Substitutions in a nanobody against a transposase

Target, transposase: MLFKYQAPAGYKATSIEIGGQTFEVSNGLITTDIDIIHMLKPLGFERFIEQSETKKPTTKAIAE

Starting nanobody (VHH), numbered sequentially along the chain: QVQLVETGGGLVQPGGSLRLSCTASGFTVSNSNMNWVRQAPGKGLEWLSGILAYRGIKYYADSVKGRFTISRDNAKNTLYLQMNSLQPDDTAVYFCAKDGIDTPIQVDYLEEIAYWGQGTQVTVSS

In silico complex, binder last:
């Protein structure tokens, strides 16, 4: 299971080390198989929930 | 009085390594957000790396990730930058820097910096 975490807008670091473990930030996202929200939320990251299931494409309030 | 003094710069061949040191006085390094920033000849300031007071979290810009490592020694009140695989594009004056407000949310890296060292020259040339 992969978790995704969205960096705050304007975030420029592409690598973060927490407790000796390195996480890459790519396109504003950290993707990892470890649930680390408790470490990332104080840094301004939030859980990123992809809308990977296609809802009816006319729903503007969700995608755009 | 906050003071930051960088040492360890010098001339090195491409592919070489250097370790920069920054001795701090007037504050405790481990209670502060600390940064390394460089300025290449004729260029603007480039933020490279930081270490947060919050949990000692380390972060790196894309240009140096995997090659540079930030660290600190709390007993010596000293910040370090280990620089490996140096290339000519790494030639610059390197500054140790302290944030004025030690927030864990880091999006305006250079604008958060309130105190600067004098800088140390690193030259990578064959």
């Amino acid at each position: 299971m992969l978790f995704k975490y969205q960096a705050p807008a304007g975030y420029k670091a592409t690598s973060i080390e927490i407790g000796g473990q390195t996480f890459e930030v790519s396109n504003g996202l950290i993707t990892t198989d470890i649930d680390i929200i408790h470490m990332l939320k104080p840094l301004g990251f939030e859980r990123f929930i992809e809308q990977s299931e296609t809802k009816k494409p006319t729903t503007k309030a969700i995608a755009e | 009085q906050v003071q930051l003094v960088e040492t360890g710069g010098g001339l090195v061949q491409p592919g070489g390594s250097l370790r920069l040191s920054c001795t701090a006085s007037g504050f405790t390094v481990s209670n502060s957000n600390m940064n390394w920033v460089r300025q290449a000849p004729g260029k603007g300031l480039e933020w490279l790396s930081g270490i947060l007071a919050y949990r000692g979290i380390k972060y790196y810009a894309d240009s140096v990730k995997g090659r540079f490592t930030i660290s600190r020694d709390n007993a010596k009140n000293t910040l370090y930058l280990q620089m490996n695989s140096l290339q000519p594009d790494d030639t610059a004056v390197y500054f140790c820097a302290k944030d004025g407000i030690d927030t864990p949310i880091q999006v305006d890296y250079l604008e958060e910096i309130a105190y600067w060292g004098q800088g140390t020259q690193v030259t990578v040339s064959s």

All structures and binding changes here are computed from predicted interfaces, and none is measured.

Design 1. When K58I, Q106V and V107E enter the starting nanobody, the initial reference, predicted binding is greatly weakened. In the reference, binder Lys58 in CDR2 lies against target Glu17, their backbones hydrogen-bonded, while in CDR3 Gln106 grazes target Tyr11 and Val107 rests on target Pro8. The variant cannot be placed reliably on the target. Removing a positive charge beside glutamate, or adding a negative one beside proline, could each be costly.

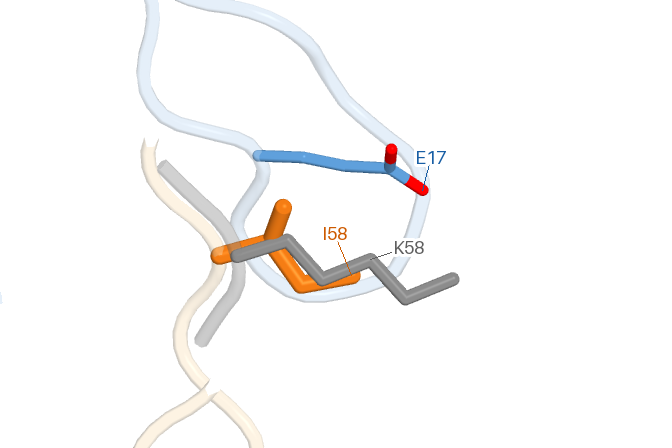
K58I beside target Glu17, laid onto the reference pose, with the old side chain gray, the new one orange and the target blue. Throughout, dashed lines are the polar contacts of just the one model drawn; some don't hold up in repeat predictions, and the text doesn't count them.

Design 2. The R55V, K58N variant is predicted to bind much worse, and its position on the target is uncertain. In the reference, binder Arg55 leans on target Met39 and Lys58 on target Glu17. Both replacements are shorter and uncharged, so lost reach or lost charge may be responsible.

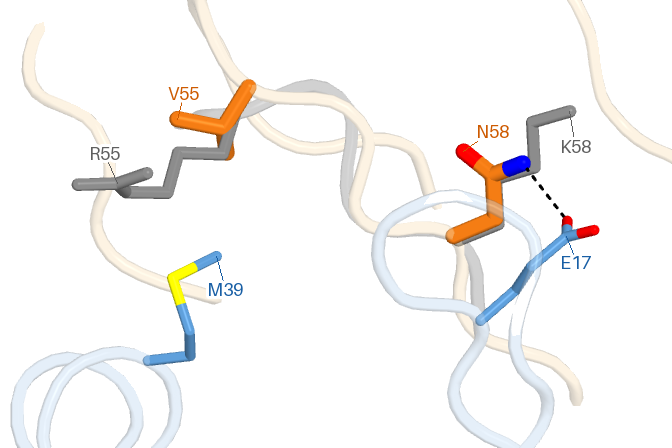
K58N and R55V with target Glu17 and Met39.

Design 3. K58V alone yields a binder expected to grip far less firmly than the reference. No dependable complex emerges. Valine still has the backbone atoms to bond with target Glu17, which suggests that the lysine side chain matters too, perhaps through its length and its attraction to the glutamate.

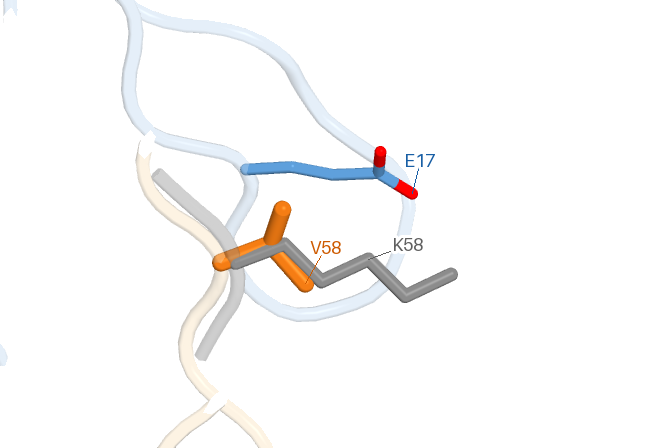
K58V laid onto the reference pose, next to target Glu17.

Design 4. If the binder takes on Y59W and P104F, its engagement is predicted to be impaired. Binder Tyr59 sits against target Ala13 and Ile16 in the reference, and Pro104 only brushes target Pro42 and Leu43. Either larger ring might crowd the interface, but the variant's placement is too uncertain to tell.

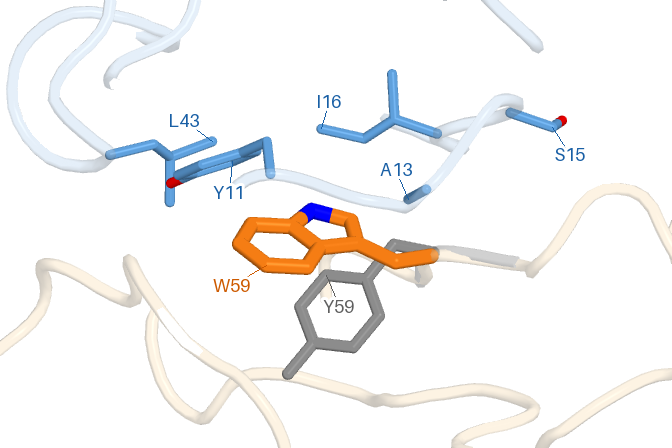
Y59W among target Tyr11, Ala13, Ser15, Ile16 and Leu43.

Design 5. The computed change in binding for I105G is a decrease. Binder Ile105 covers target Leu43 and Gly44, and with glycine there the model finds no convincing arrangement. Glycine removes the hydrophobic side chain and makes a loop more flexible, either of which could unsettle CDR3.

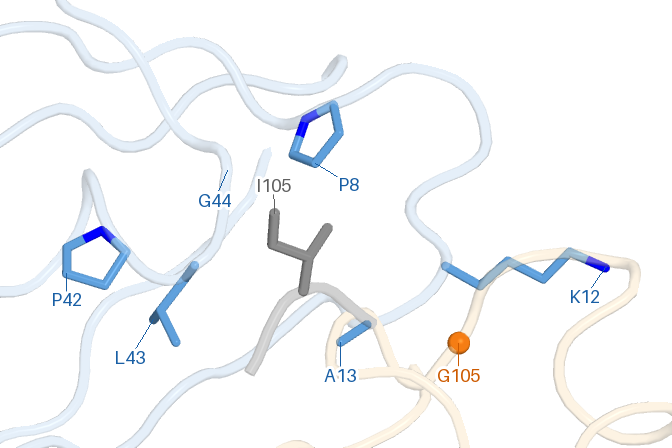
I105G laid onto the reference pose, with target Pro8, Lys12, Ala13, Pro42, Leu43 and Gly44.

Design 6. When I57K is introduced, modelled binding is sharply weakened. Binder Ile57 nestles against target Ile18 and Leu43, while the variant has no trustworthy placement. These hydrocarbon side chains offer nothing to a charged amine, so lysine probably pays for leaving water without gaining a partner.

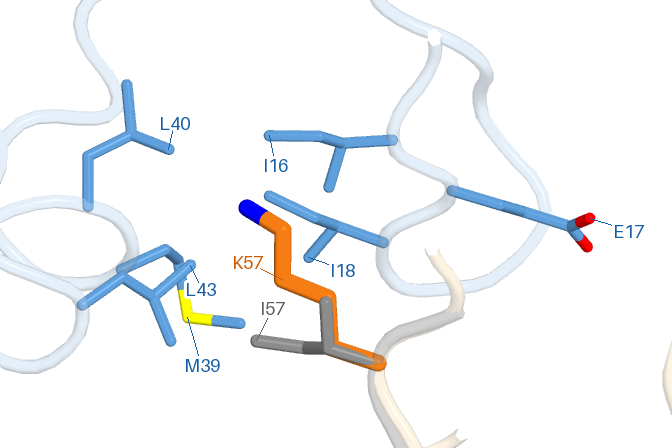
I57K laid onto the reference pose, among target Ile16, Glu17, Ile18, Met39, Leu40 and Leu43.

Design 7. The Y59W, V107L, Y109F variant binds worse in the prediction, with its contacts unresolved. It enlarges binder Tyr59, which meets target Ala13 and Ile16, and binder Val107, which meets target Pro8. It also strips the hydroxyl from binder Tyr109, which hydrogen-bonds to the backbone of target Lys12 and Ala13. Y59W is shared with design 4, making it a suspect, though neither design isolates it.

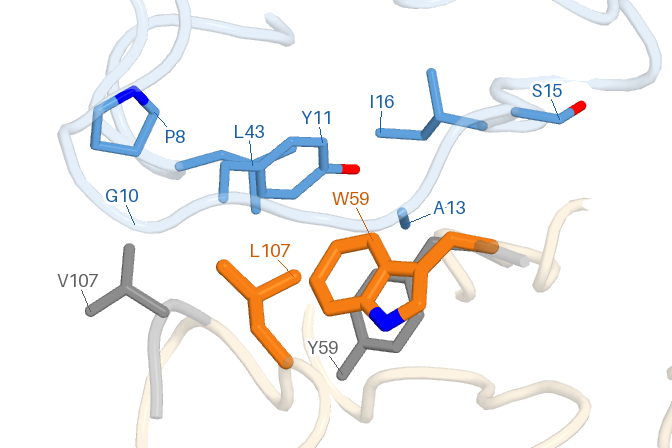
Y59W and V107L with target Pro8, Gly10, Tyr11, Ala13, Ser15 and Ile16.

Design 8. I57F with I105Y yields a binder predicted to hold the target far less firmly. In the reference, both isoleucines touch target Leu43, with target Ile18 beside one and Gly44 beside the other. The variant does not settle into a clear position, and aromatic rings may be too bulky at one or both sites.

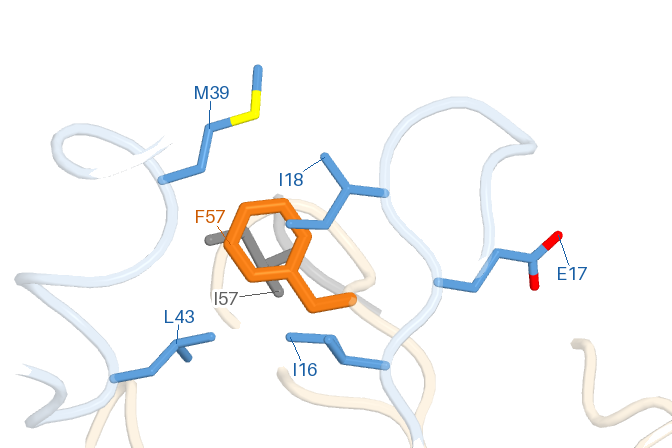
I57F with target Ile16, Glu17, Ile18, Met39 and Leu43.

Design 9. With Y54I, R55Q and I105N, engagement is expected to be impaired. Binder Tyr54, Arg55 and Ile105 together cover target Met39, Pro42, Leu43 and Gly44, a largely nonpolar patch at a helix end. The new contacts cannot be read reliably, but losing a ring and putting an amide beside leucine plausibly cover this patch less well. The starting nanobody is still the reference.

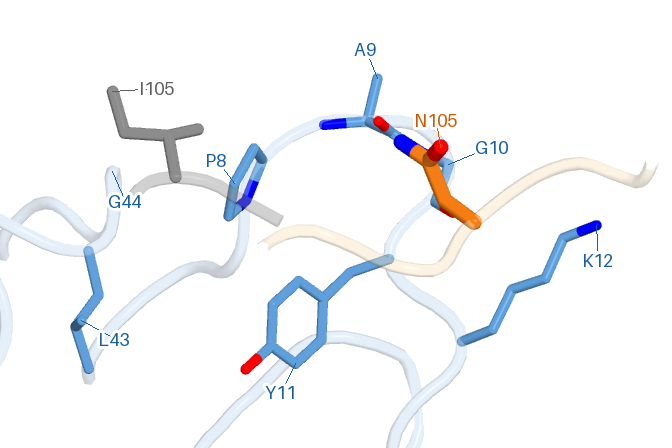
I105N laid onto the reference pose, with target Pro8 through Lys12, Leu43 and Gly44.

Design 10. For D108N with Y109F, the computed change in binding is a large increase. Binder Asp108 has no consistent contact, whereas Asn108 lightly touches target Lys12. Binder Phe109 gives up tyrosine's hydrogen bonds to the backbone of target Lys12 and Ala13 and lies against both residues. Nearby, binder Val107 gains contact with target Gly10 and a backbone-to-backbone hydrogen bond with target Lys12. The loop may seat more closely without the hydroxyl or the charge, though their contributions cannot be separated. Both substitutions carry forward into the new reference.

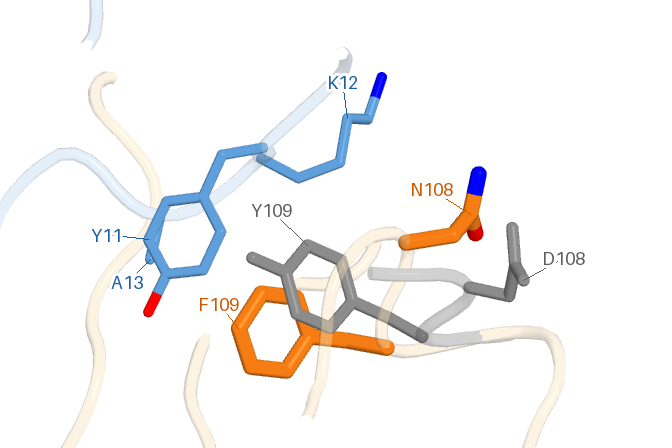
Y109F and D108N with target Tyr11, Lys12 and Ala13.

Design 11. When I105G, F109Y and L110I are introduced into this reference, predicted binding falls steeply, and no reliable complex forms in the model. Binder Leu110 has no regular target partner, so the likelier causes are the loss of Ile105 from target Leu43 and Gly44, already unfavorable alone, and the hydroxyl's return beside target Lys12 and Ala13.

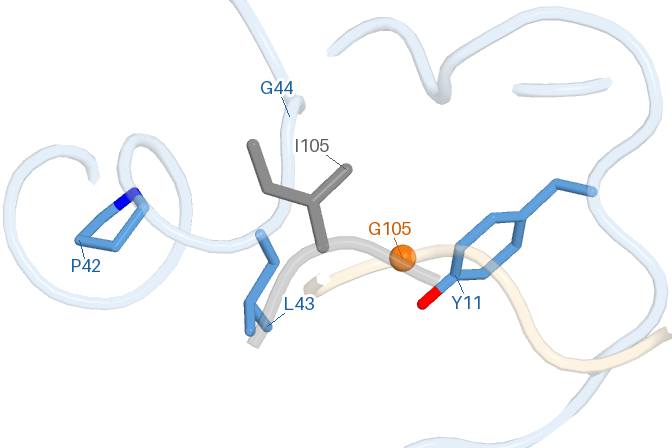
I105G with target Tyr11, Pro42, Leu43 and Gly44.

Design 12. The I57L variant is predicted to bind much worse, and its placement is doubtful. Leucine matches isoleucine in size and is similarly hydrophobic, but branches one carbon farther from the backbone. The fit against target Ile18 and Leu43 therefore seems to depend on shape, or on isoleucine's preference for an extended backbone.

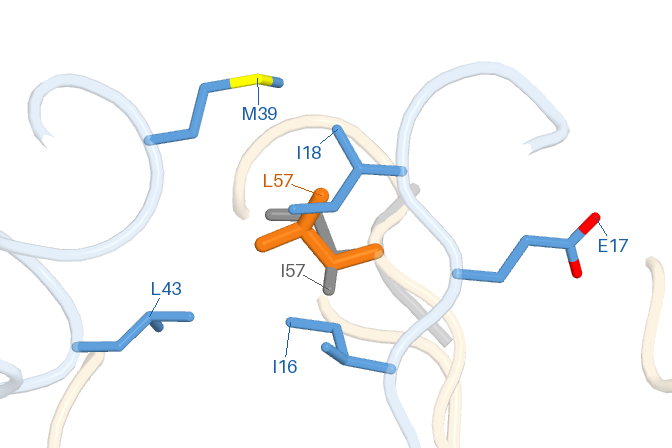
I57L among target Ile16, Glu17, Ile18, Met39 and Leu43.

Design 13. R55P, P104L and V107L yield a binder with a far looser modelled grip. In the reference, binder Arg55 meets target Met39, Pro104 skims target Pro42 and Leu43, and Val107 fits against target Pro8 and Gly10 while bonding to the Lys12 backbone. Proline could distort CDR2 and a leucine could displace CDR3, but there is no credible structure to check either idea.

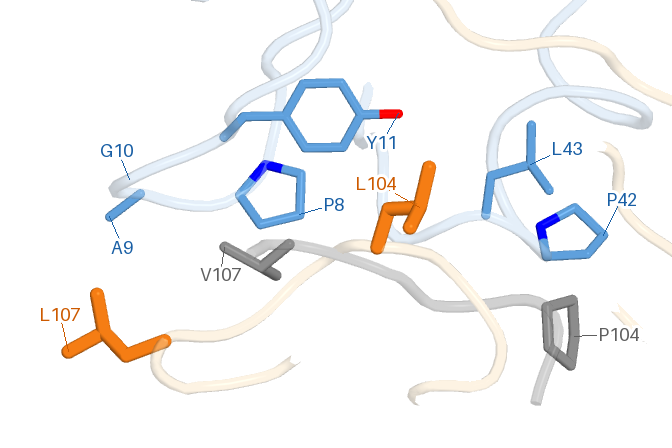
V107L and P104L laid onto the reference pose, with target Pro8 through Tyr11, Pro42 and Leu43.

Design 14. If the binder takes on Y59D, its engagement is expected to be severely impaired. Binder Tyr59 spans target Tyr11, Ala13 and Ile16 in the current reference, and the variant's contacts are undetermined. Aspartate probably leaves this surface uncovered while bringing a charge into mostly nonpolar surroundings.

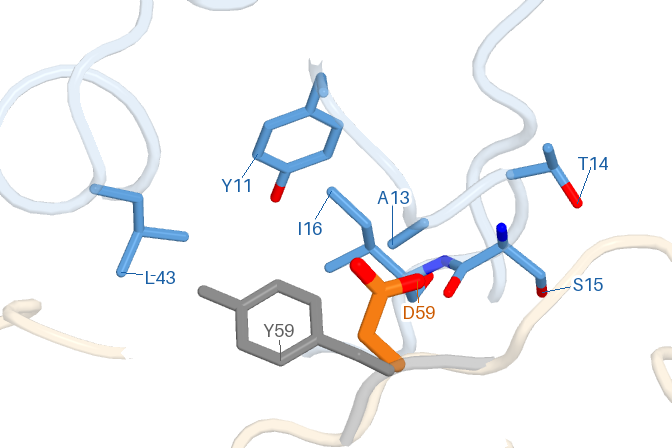
Y59D laid onto the reference pose, with target Tyr11, Ala13 through Ile16 and Leu43.

Design 15. The predicted change in binding for K58R with V107W is a large decrease, with no well-defined complex. Arginine keeps the positive charge near target Glu17 but alters its shape, and tryptophan is much larger than the valine lying against target Pro8 and Gly10. Crowding there could break the backbone bond to target Lys12, although arginine may also contribute.

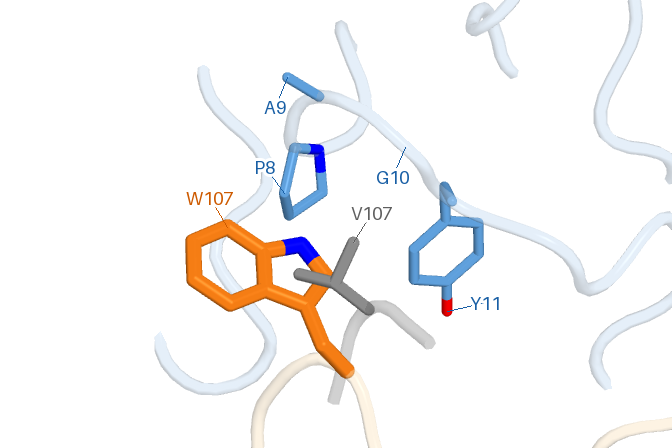
V107W with target Pro8, Ala9, Gly10 and Tyr11.

Design 16. When Y54W, I105V and E112N are introduced, predicted binding is improved. Binder Trp54 keeps tyrosine's contacts with target Pro42 and Leu43 and also reaches Met39. Binder Val105 touches target Leu43 and Gly44 just as isoleucine does, and binder position 112 has no lasting contact before or after. Wider coverage of the helix by the larger ring is a plausible explanation, though it is not tested alone. All three substitutions join the reference.

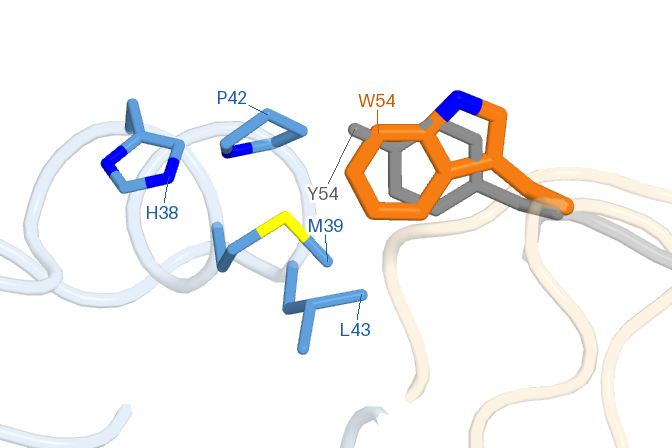
Y54W with target His38, Met39, Pro42 and Leu43.

Design 17. The W54Y, V105Y, F109Y variant is computed to bind much worse. Binder Tyr54 no longer reaches target Met39, and Tyr105 trades target Leu43 and Gly44 for Pro42. Binder Tyr109 hydrogen-bonds to the backbone of target Lys12 but loses contact with Ala13, and the backbone bond from binder Val107 to target Lys12 disappears. Binder Lys65 gains a hydrogen bond to target Thr14, evidently too little to compensate. Taken with design 10, this hints that the Tyr109 hydroxyl competes with backbone pairing, though any of the three substitutions may contribute.

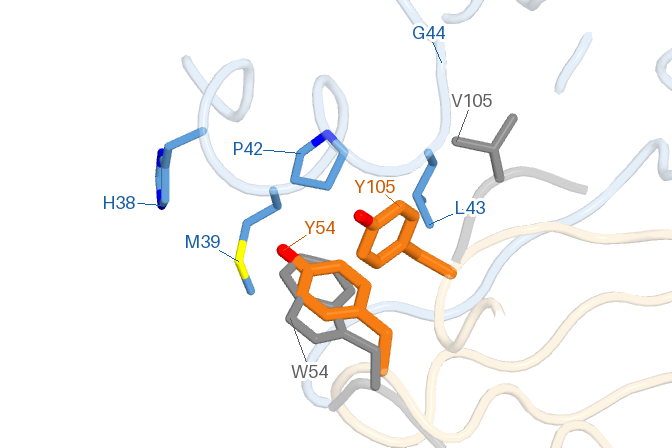
W54Y and V105Y with target His38, Met39, Pro42, Leu43 and Gly44.

Design 18. P104M yields a binder predicted to grip more firmly than the reference. Binder Pro104 makes only glancing contact with target Pro42 and Leu43, whereas Met104 rests against Pro42. Its flexible, unbranched side chain probably reaches a surface that proline cannot. Phenylalanine and leucine appear here only alongside other substitutions, so their own fit remains unknown. P104M is kept.

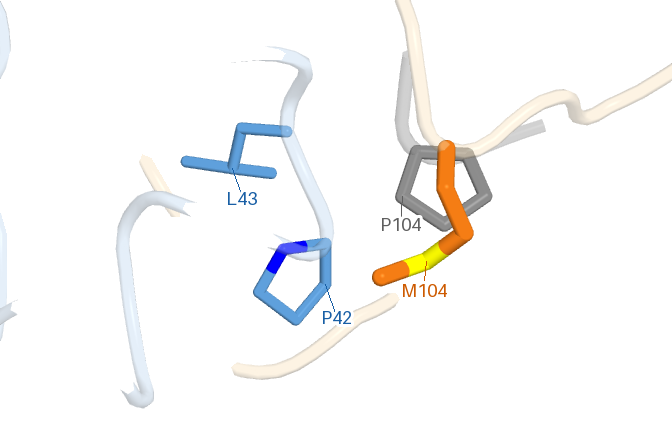
P104M with target Pro42 and Leu43.

The best design overall carries Y54W, P104M, I105V, D108N, Y109F and E112N. Its interface is modelled with confidence, and it is predicted to bind far better than the starting nanobody.

Final sequence: QVQLVETGGGLVQPGGSLRLSCTASGFTVSNSNMNWVRQAPGKGLEWLSGILAWRGIKYYADSVKGRFTISRDNAKNTLYLQMNSLQPDDTAVYFCAKDGIDTMVQVNFLENIAYWGQGTQVTVSS

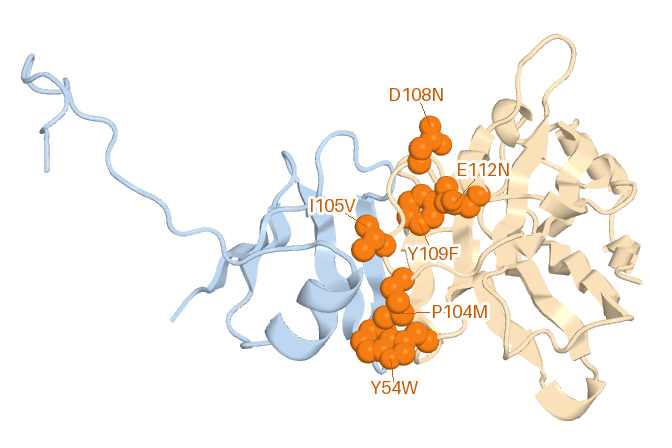
The whole final complex, with the target pale blue, the binder pale orange and the side chains that differ from the start as orange spheres.

The predictions favor a binder that pairs with the target's backbone in two places. Along the target strand, binder Lys58 bonds with target Glu17 and Tyr60 with target Thr14 and Ser15. Framework residues, none of them varied, surround this pairing: Trp47 on target Ala13, Asp62 on target Thr14, and Lys65 in a salt bridge with target Glu24. Along the target loop, binder Val107 bonds with target Lys12. The favored binder side chains are lysine at 58, compact valine at 107, and the combination of neutral asparagine at 108 with hydroxyl-free phenylalanine at 109.

They also favor closely fitted cover for the target's nonpolar surface. That means binder isoleucine at 57 against target Ile18 and Leu43, and tyrosine at 59 over target Ala13 and Ile16. Around target Met39, Pro42 and Leu43, it means a broad aromatic ring at binder position 54, the long arginine at 55, methionine at 104 and a small branched side chain at 105.

Single substitutions argue against lysine or even leucine at binder position 57, valine at 58, aspartate at 59 and glycine at 105. Less certainly, combined substitutions argue against tryptophan at 59, tyrosine or asparagine at 105, larger or charged residues at 107, and restoring the hydroxyl at 109.